# Editing a nanobody against Shewanella denitrificans avidin/streptavidin

Target, avidin/streptavidin from Shewanella denitrificans: MAMAQELTAMSAWVNQDGSTLYINSINAQGELTGSYINRAAGFACQNSPYPVNGWVFGTAISFSTKWLNSVESCNSITSWSGFYINTGGQGKISTLWQLVVNGSSSPSQILKGQDVFSQTSA

Starting nanobody, numbered sequentially along the chain: QVQLVETGGGLVQAGGSLRLSCVASGGTRRNFLRGWFRQAPGKERDFVAGIDFIIGSTYYQDSVKGRFTISRDNAKNTVYLQMNSLKPEDTAVYYCKAILVDRDDESNPEDVWGRGTLVTVSS

This is the structural model for those sequences.
């Protein structure tokens, strides 16, 4: 089966900081829903799940979370934009992300970085 | 360590109903996600329905919405798929999948698959 070559429902992806993206579903329209657990050092809102919504179009992917759940609020939104590739049987999602804190008034206040997620083994 | 066993498949006429069960046993890891995929002859394995054990949300492929319902019984470590208004197009082997994590911090996700149960819907 070709499940490892595409983004699929019920999949888990771990990035370089140990943060996890869980893709719960991708519908026929390409709408992605899931959750995200942050483990990056230097950012609060750690170790609990936040809802994720986004899109998949072929290998292109985007997703976002509002950093508000029943445990904590970090008063901000992160968006990831990126792409899926499979190299040697290992699926990866390479992304650029942007984080905007509530109350920002200039683009220079937008935080940015890169996250690379690897698919967990099956 | 963890094993998933599906039961409840069989032959049913169109318009009928079946309830599939997926029992997880063994191991010490926590369910994060549990759900169902299906594979018809000559086709790829497709997502059917899933449930998130932490947030409690359920998810359905569009073609089964309103006909299929996923649910869980935590005491029995079991997830169910209630399939109503079955169509010949629902004929497939139905597989249970789980994503398991470490209990304390939901780390180290691991995919686990069951062996499948056959559902045949006659016209």
């Amino acid at each position: 089966m070709a499940m490892a070559q595409e983004l699929t429902a019920m999949s888990a992806w771990v990035n370089q900081d140990g943060s996890t993206l869980y893709i719960n579903s991708i519908n026929a329209q390409g709408e992605l829903t899931g959750s995200y657990i942050n483990r990056a050092a230097g950012f609060a809102c750690q170790n609990s799940p936040y809802p994720v919504n986004g899109w998949v179009f072929g290998t292109a992917i985007s997703f976002s979370t509002k950093w508000l759940n029943s445990v904590e609020s970090c008063n901000s939104i992160t968006s990831w934009s990126g792409f899926y590739i499979n190299t040697g049987g290992q699926g990866k999602i390479s992304t650029l992300w942007q984080l905007v804190v509530n109350g920002s008034s200039s683009p220079s206040q937008i935080l940015k970085g890169q996250d690379v997620f690897s698919q967990t083994s099956a | 360590q963890v094993q998933l066993v599906e039961t409840g498949g069989g032959l049913v006429q169109a318009g009928g109903s079946l309830r599939l069960s997926c029992v997880a046993s063994g191991g010490t890891r926590r369910n994060f996600l549990r759900g169902w995929f299906r594979q018809a002859p000559g086709k790829e394995r497709d997502f059917v329905a899933g449930i998130d054990f932490i947030i409690g949300s359920t998810y359905y492929q569009d073609s089964v919405k309103g006909r299929f319902t996923i649910s869980r019984d935590n005491a029995k470590n079991t997830v169910y798929l209630q399939m109503n208004s079955l169509k010949p197009e629902d004929t497939a082997v139905y597989y249970c999948k789980a994503i398991l994590v470490d209990r304390d911090d939901e780390s180290n996700p691991e995919d686990v698959w069951g062996r499948g149960t056959l559902v045949t819907v006659s016209s």

All structures and binding effects here are predicted by computation, not measured in a laboratory.

## Candidate 1: F to L at position 32, E to Q at 106, D to W at 111

Do these edits weaken or strengthen association with the target?

Prediction: They weaken it greatly. In the starting design, our reference, binder F32 (CDR1) rests on target Y22 and I37. In CDR3, the E106 backbone hydrogen-bonds to target Y22 and R39, and D111 touches target A122. The candidate has no reliable pose, so the cause is uncertain.

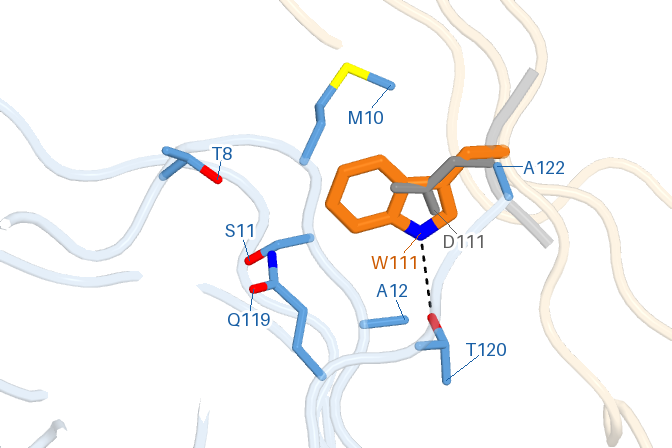
D to W at position 111 near target T120 and A122, with the old side chain gray, the new one orange and target residues blue. Here and below, any dashes link polar atoms that lie close in one sampled model; a bond that most other predictions lack is treated as absent in the text.

## Candidate 2: F to Y at position 32, I to E at 99

Might these changes make a weaker binder?

Prediction: Yes, much weaker, with no dependable pose. Binder I99 (CDR3) lies against target M10, S11, A12 and Y22. A charge plausibly suits that largely nonpolar patch poorly, though the hydroxyl added at 32 is not tested separately.

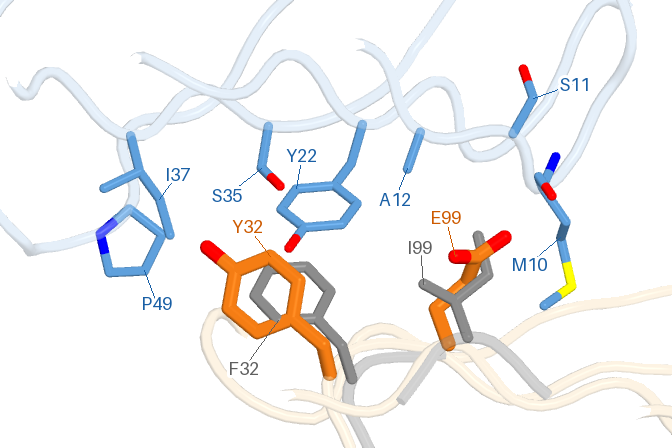
I to E at position 99 and F to Y at 32, with target M10, Y22 and I37.

## Candidate 3: G to D at position 50, D to E at 52

True or false: these edits would favor binding relative to the reference.

Prediction: False; they strongly disfavor it. In CDR2, binder G50 grazes target M10, and D52 grazes target N24 and S35. Larger acidic replacements may crowd these spots, but no trustworthy pose emerges to check.

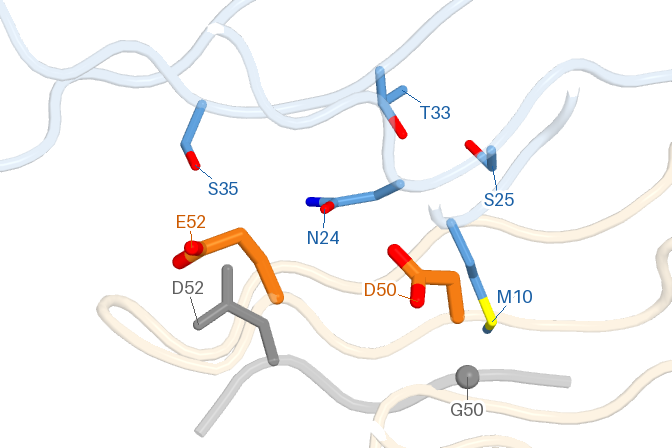
G to D at position 50 and D to E at 52, with target M10, N24 and S35.

## Candidate 4: L to T at position 33, S to W at 107

Is association stronger or weaker with this pair?

Prediction: Far weaker, and the pose is unresolved. Binder L33 (CDR1) covers target M10 and N24, while S107 (CDR3) just brushes target R39. Lost nonpolar surface at 33 or added bulk at 107 could be responsible.

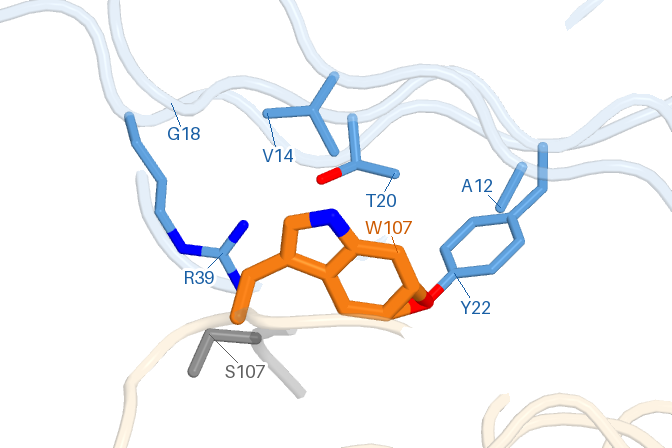
S to W at position 107, with target T20, Y22 and R39.

## Candidate 5: L to D at position 33, G to R at 35, E to Q at 106

Could you tell whether these changes weaken the binder?

Prediction: They do, severely. No reliable pose remains. Binder positions 33 and 35, both in CDR1, border target M10, which probably prefers nonpolar neighbors to charges. The effect of Q106 cannot be separated.

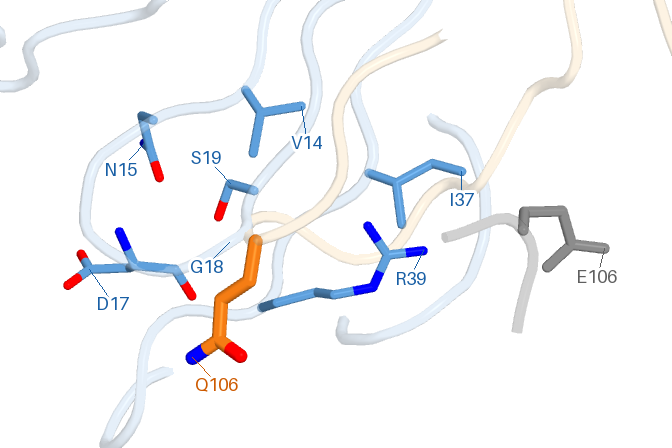
E to Q at position 106, laid onto the reference pose, with target I37 and R39.

## Candidate 6: F to Y at position 32, D to T at 111

True or false: this pair would favor binding.

Prediction: True, by a wide margin, and this becomes the reference. Binder Y32 still meets target Y22 and I37, and T111 still meets target A122. Binder D52, I54 and I55 gain contact with target N24, Y22 and S35 respectively, while L33, V101 and D105 each lose a contact. Removing the charge beside target A122 may help, but neither edit is isolated.

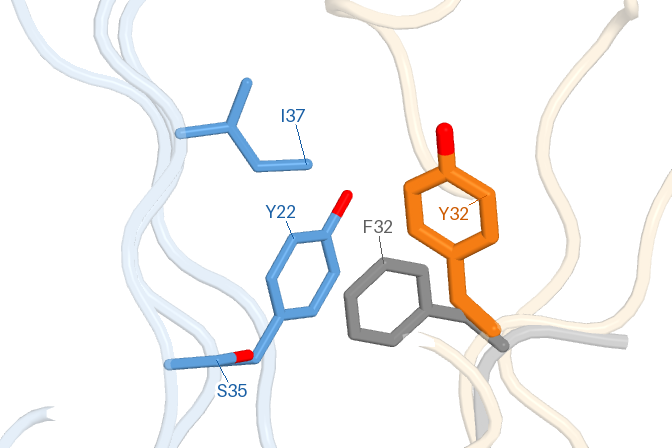
F to Y at position 32, with target Y22, S35 and I37.

## Candidate 7: D to N at position 52, E to P at 106

Do these edits loosen or tighten the association?

Prediction: They loosen it greatly. Binder N52 keeps the hydrogen bond to target N24. P106 trades a backbone bond to target R39 for one to Y22 and leans on target I37 and R39. Binder I54 leaves target Y22, and P109 leaves target T20. These shifts hardly explain so large a drop.

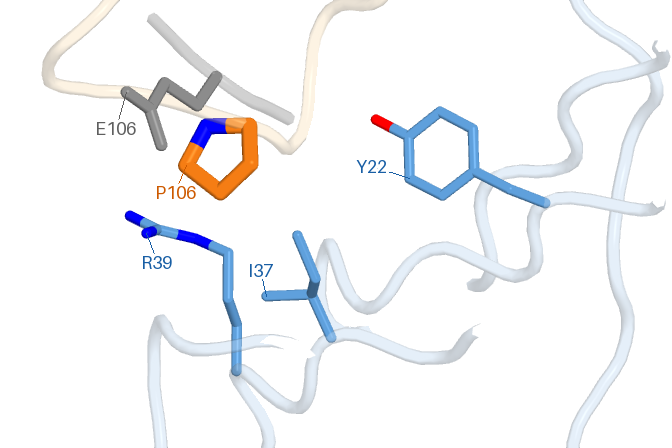
E to P at position 106, with target Y22, I37 and R39.

## Candidate 8: R to I at position 30, F to Y at 53, T to V at 111

Would these changes make the binder weaker?

Prediction: No, just about equivalent, and the reference stays. Binder positions 30 (CDR1) and 53 (CDR2) make no lasting target contact before or after. V111 gives up target A122 and only skims T120 and S121.

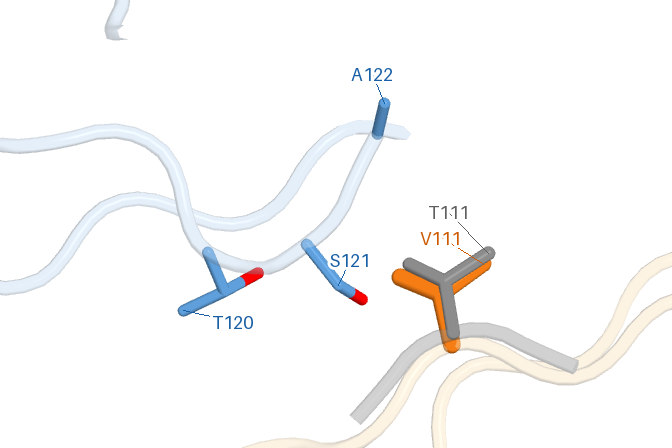
T to V at position 111, with target T120, S121 and A122.

## Candidate 9: D to E at position 102, E to P at 106, T to V at 111

True or false: these edits would favor binding.

Prediction: True, and all three carry into the new reference. Binder P106 replaces the backbone bond to target R39 with one to Y22 and rests on target I37. V111 spans target T120 to A122, while position 102 (CDR3) stays out of contact. Binder Y32 and the S107 backbone gain hydrogen bonds to target S35 and T20 respectively, though L33 and I54 leave target Y22. P106 and V111 each appeared earlier without a gain, so context seems to matter.

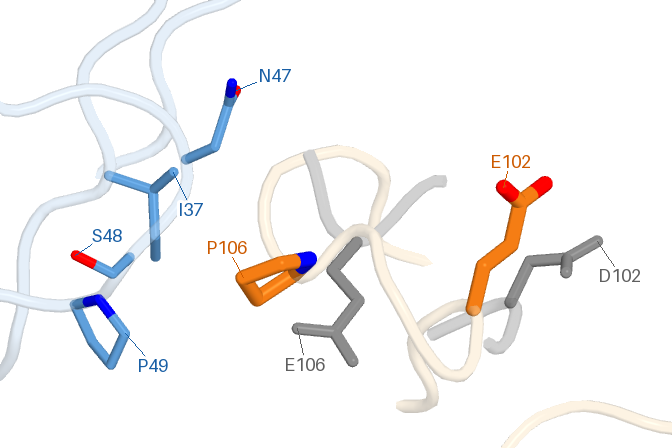
E to P at position 106 and D to E at 102, with the old binder laid onto the new pose near target I37, N47 and P49.

## Candidate 10: Y to F at position 32, D to G at 104, P to L at 106

Does this variant strengthen or weaken association?

Prediction: It weakens it. Binder F32 touches target Y22 and I37 but lacks the hydroxyl that bonded to S35. L106 keeps proline's contacts and adds target P49, and position 104 (CDR3) stays out of contact. Binder W113 takes over target A122 from V111. The missing hydroxyl or a floppier CDR3 may explain the decline.

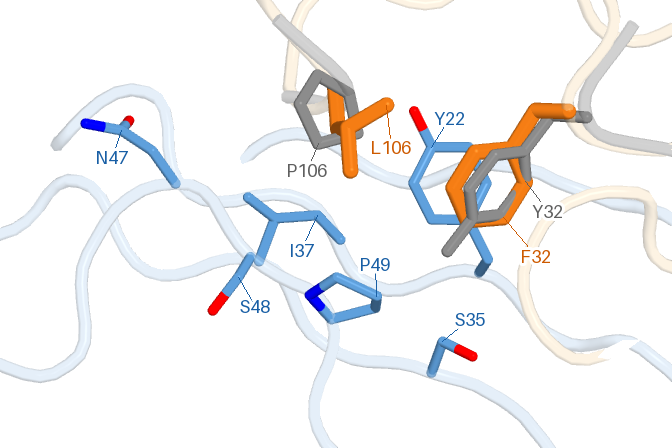
P to L at position 106 and Y to F at 32, with target Y22, S35, I37 and P49.

## Candidate 11: N to T at position 31, D to N at 52, I to D at 55

Might this set give a weaker binder?

Prediction: No, a stronger one, which becomes the reference. Binder positions 31 (CDR1) and 55 (CDR2) have no stable target contact either way, and 52 still only grazes target N24. Binder Y32 moves its hydrogen bond from target S35 to N24, Y59 loses its bond to N24, and framework D62 reaches target A28. The benefit appears indirect.

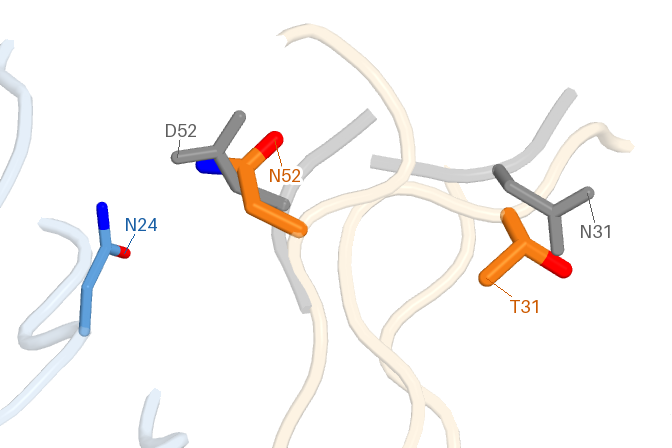
D to N at position 52 and N to T at 31, with target N24.

## Candidate 12: L to V at position 33, Y to F at 59

True or false: these edits would favor binding.

Prediction: False; they disfavor it heavily. The shorter binder V33 keeps target M10 but loses N24. F59 (CDR2) retains target N24 and S25 and adds M10. Binder Y32 swings back to target S35, I99 leaves target M10, and binder E44 nears the like-charged target E6. These conservative edits seem to unsettle the wider fit.

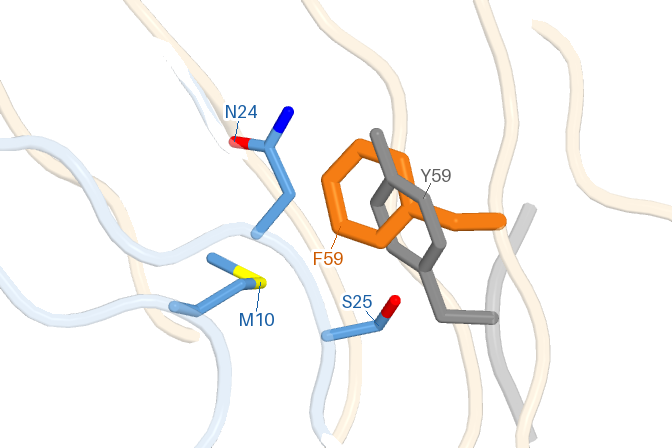
Y to F at position 59, with target M10, N24 and S25.

## Candidate 13: G to R at position 35, P to V at 106, S to T at 107

Is association tighter or looser here?

Prediction: Much looser, with no credible pose. In the reference, binder P106 and S107 hydrogen-bond to target Y22, T20 and R39. Branched side chains may distort this stretch, or arginine may crowd target M10.

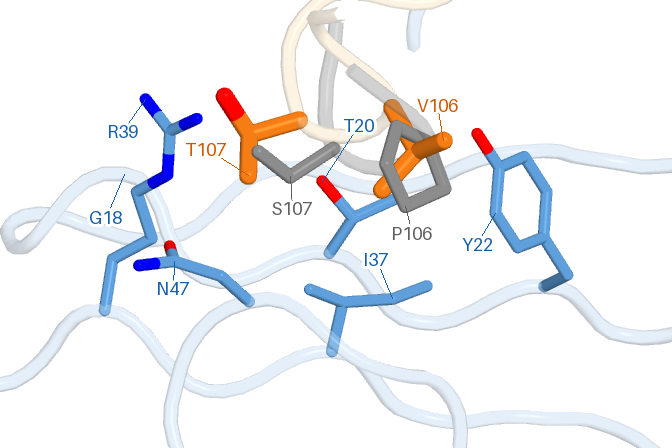
P to V at position 106 and S to T at 107, laid onto the reference pose, with target T20, Y22 and R39.

## Candidate 14: I to S at position 99, S to E at 107, P to A at 109

Would you expect a weaker binder from these changes?

Prediction: Yes, far weaker, and the pose is uncertain. Binder P109 (CDR3) nestles among target A12, V14, T20, Y22 and T120. Shrinking both it and I99 probably strips away nonpolar contact, and any attraction between binder E107 and target R39 does not compensate.

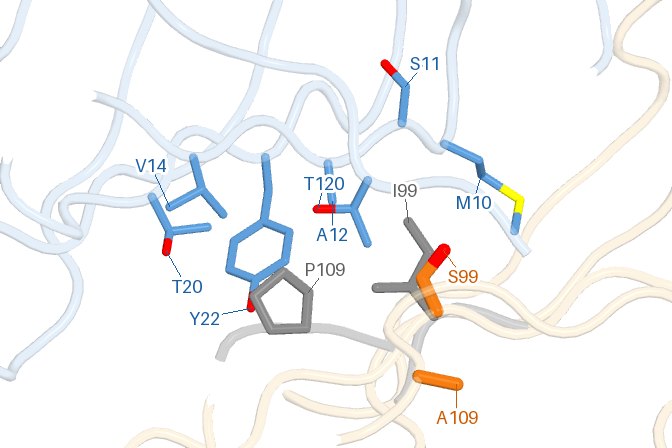
P to A at position 109 and I to S at 99, laid onto the reference pose, with target M10, A12, V14 and Y22.

## Candidate 15: G to P at position 50, D to V at 105, S to W at 107

True or false: this combination would favor binding.

Prediction: False; binding suffers badly. Binder P50 gains packing on target M10, and W107 reaches target N47. However, V105 (CDR3) loses a salt bridge to target R39, and W107 loses serine's hydrogen bond to it. Binder F47 also leaves target M10. The added packing apparently cannot offset these losses.

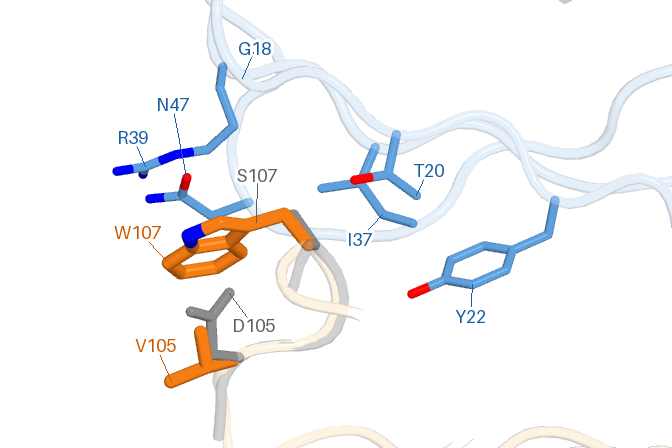
S to W at position 107 and D to V at 105, with target T20, R39 and N47.

## Candidate 16: Y to F at position 32, L to K at 33, S to I at 107

Do these edits strengthen or weaken association?

Prediction: They weaken it sharply, leaving no reliable pose. They remove the binder hydroxyls available to target N24 and R39 and put a charge near target M10. Any of these could contribute.

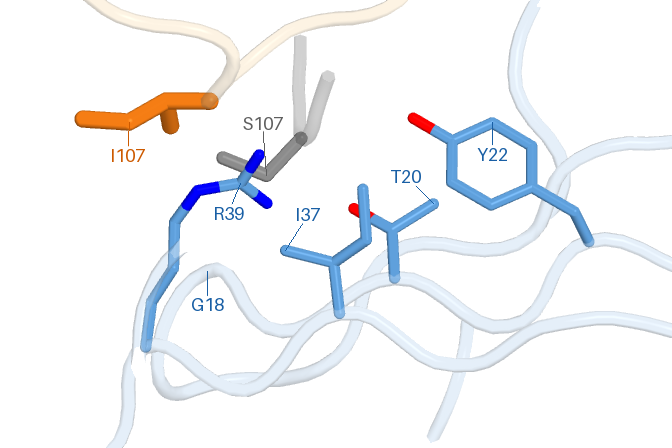
S to I at position 107, with target T20, I37 and R39.

## What this target wants

Candidate 11 is the best overall, with a confidently modelled interface and far stronger predicted binding than the start. It carries T31, Y32, N52, D55, E102, P106 and V111.

Final sequence: QVQLVETGGGLVQAGGSLRLSCVASGGTRRTYLRGWFRQAPGKERDFVAGINFIDGSTYYQDSVKGRFTISRDNAKNTVYLQMNSLKPEDTAVYYCKAILVERDDPSNPEVVWGRGTLVTVSS

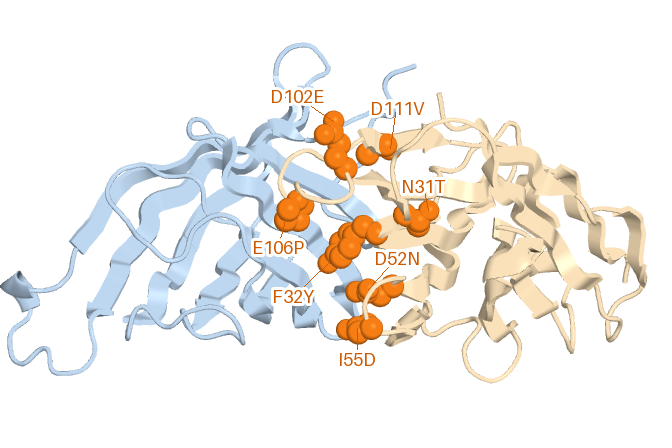
The whole final complex, with the target pale blue, the binder pale orange and side chains that differ from the start as orange spheres.

The predictions favor nonpolar cover for target M10, from binder L33, F37, F47 and I99, with K97 hydrogen-bonding to the M10 backbone. Around target Y22 they favor binder I99, P109 and Y32, whose hydroxyl can reach target N24 or S35. Binder Y59 lies over target N24 and S25.

At target R39, they favor an acidic binder D105 and a small, hydrogen-bonding S107. In this setting, binder P106 suits target I37, and an uncharged V111 suits target T120 to A122.

Since edits always come in groups, the cautions are inferences. The predictions argue against charges near target M10, enlarging binder G35, G50 or S107, and shortening binder L33, I99 or P109.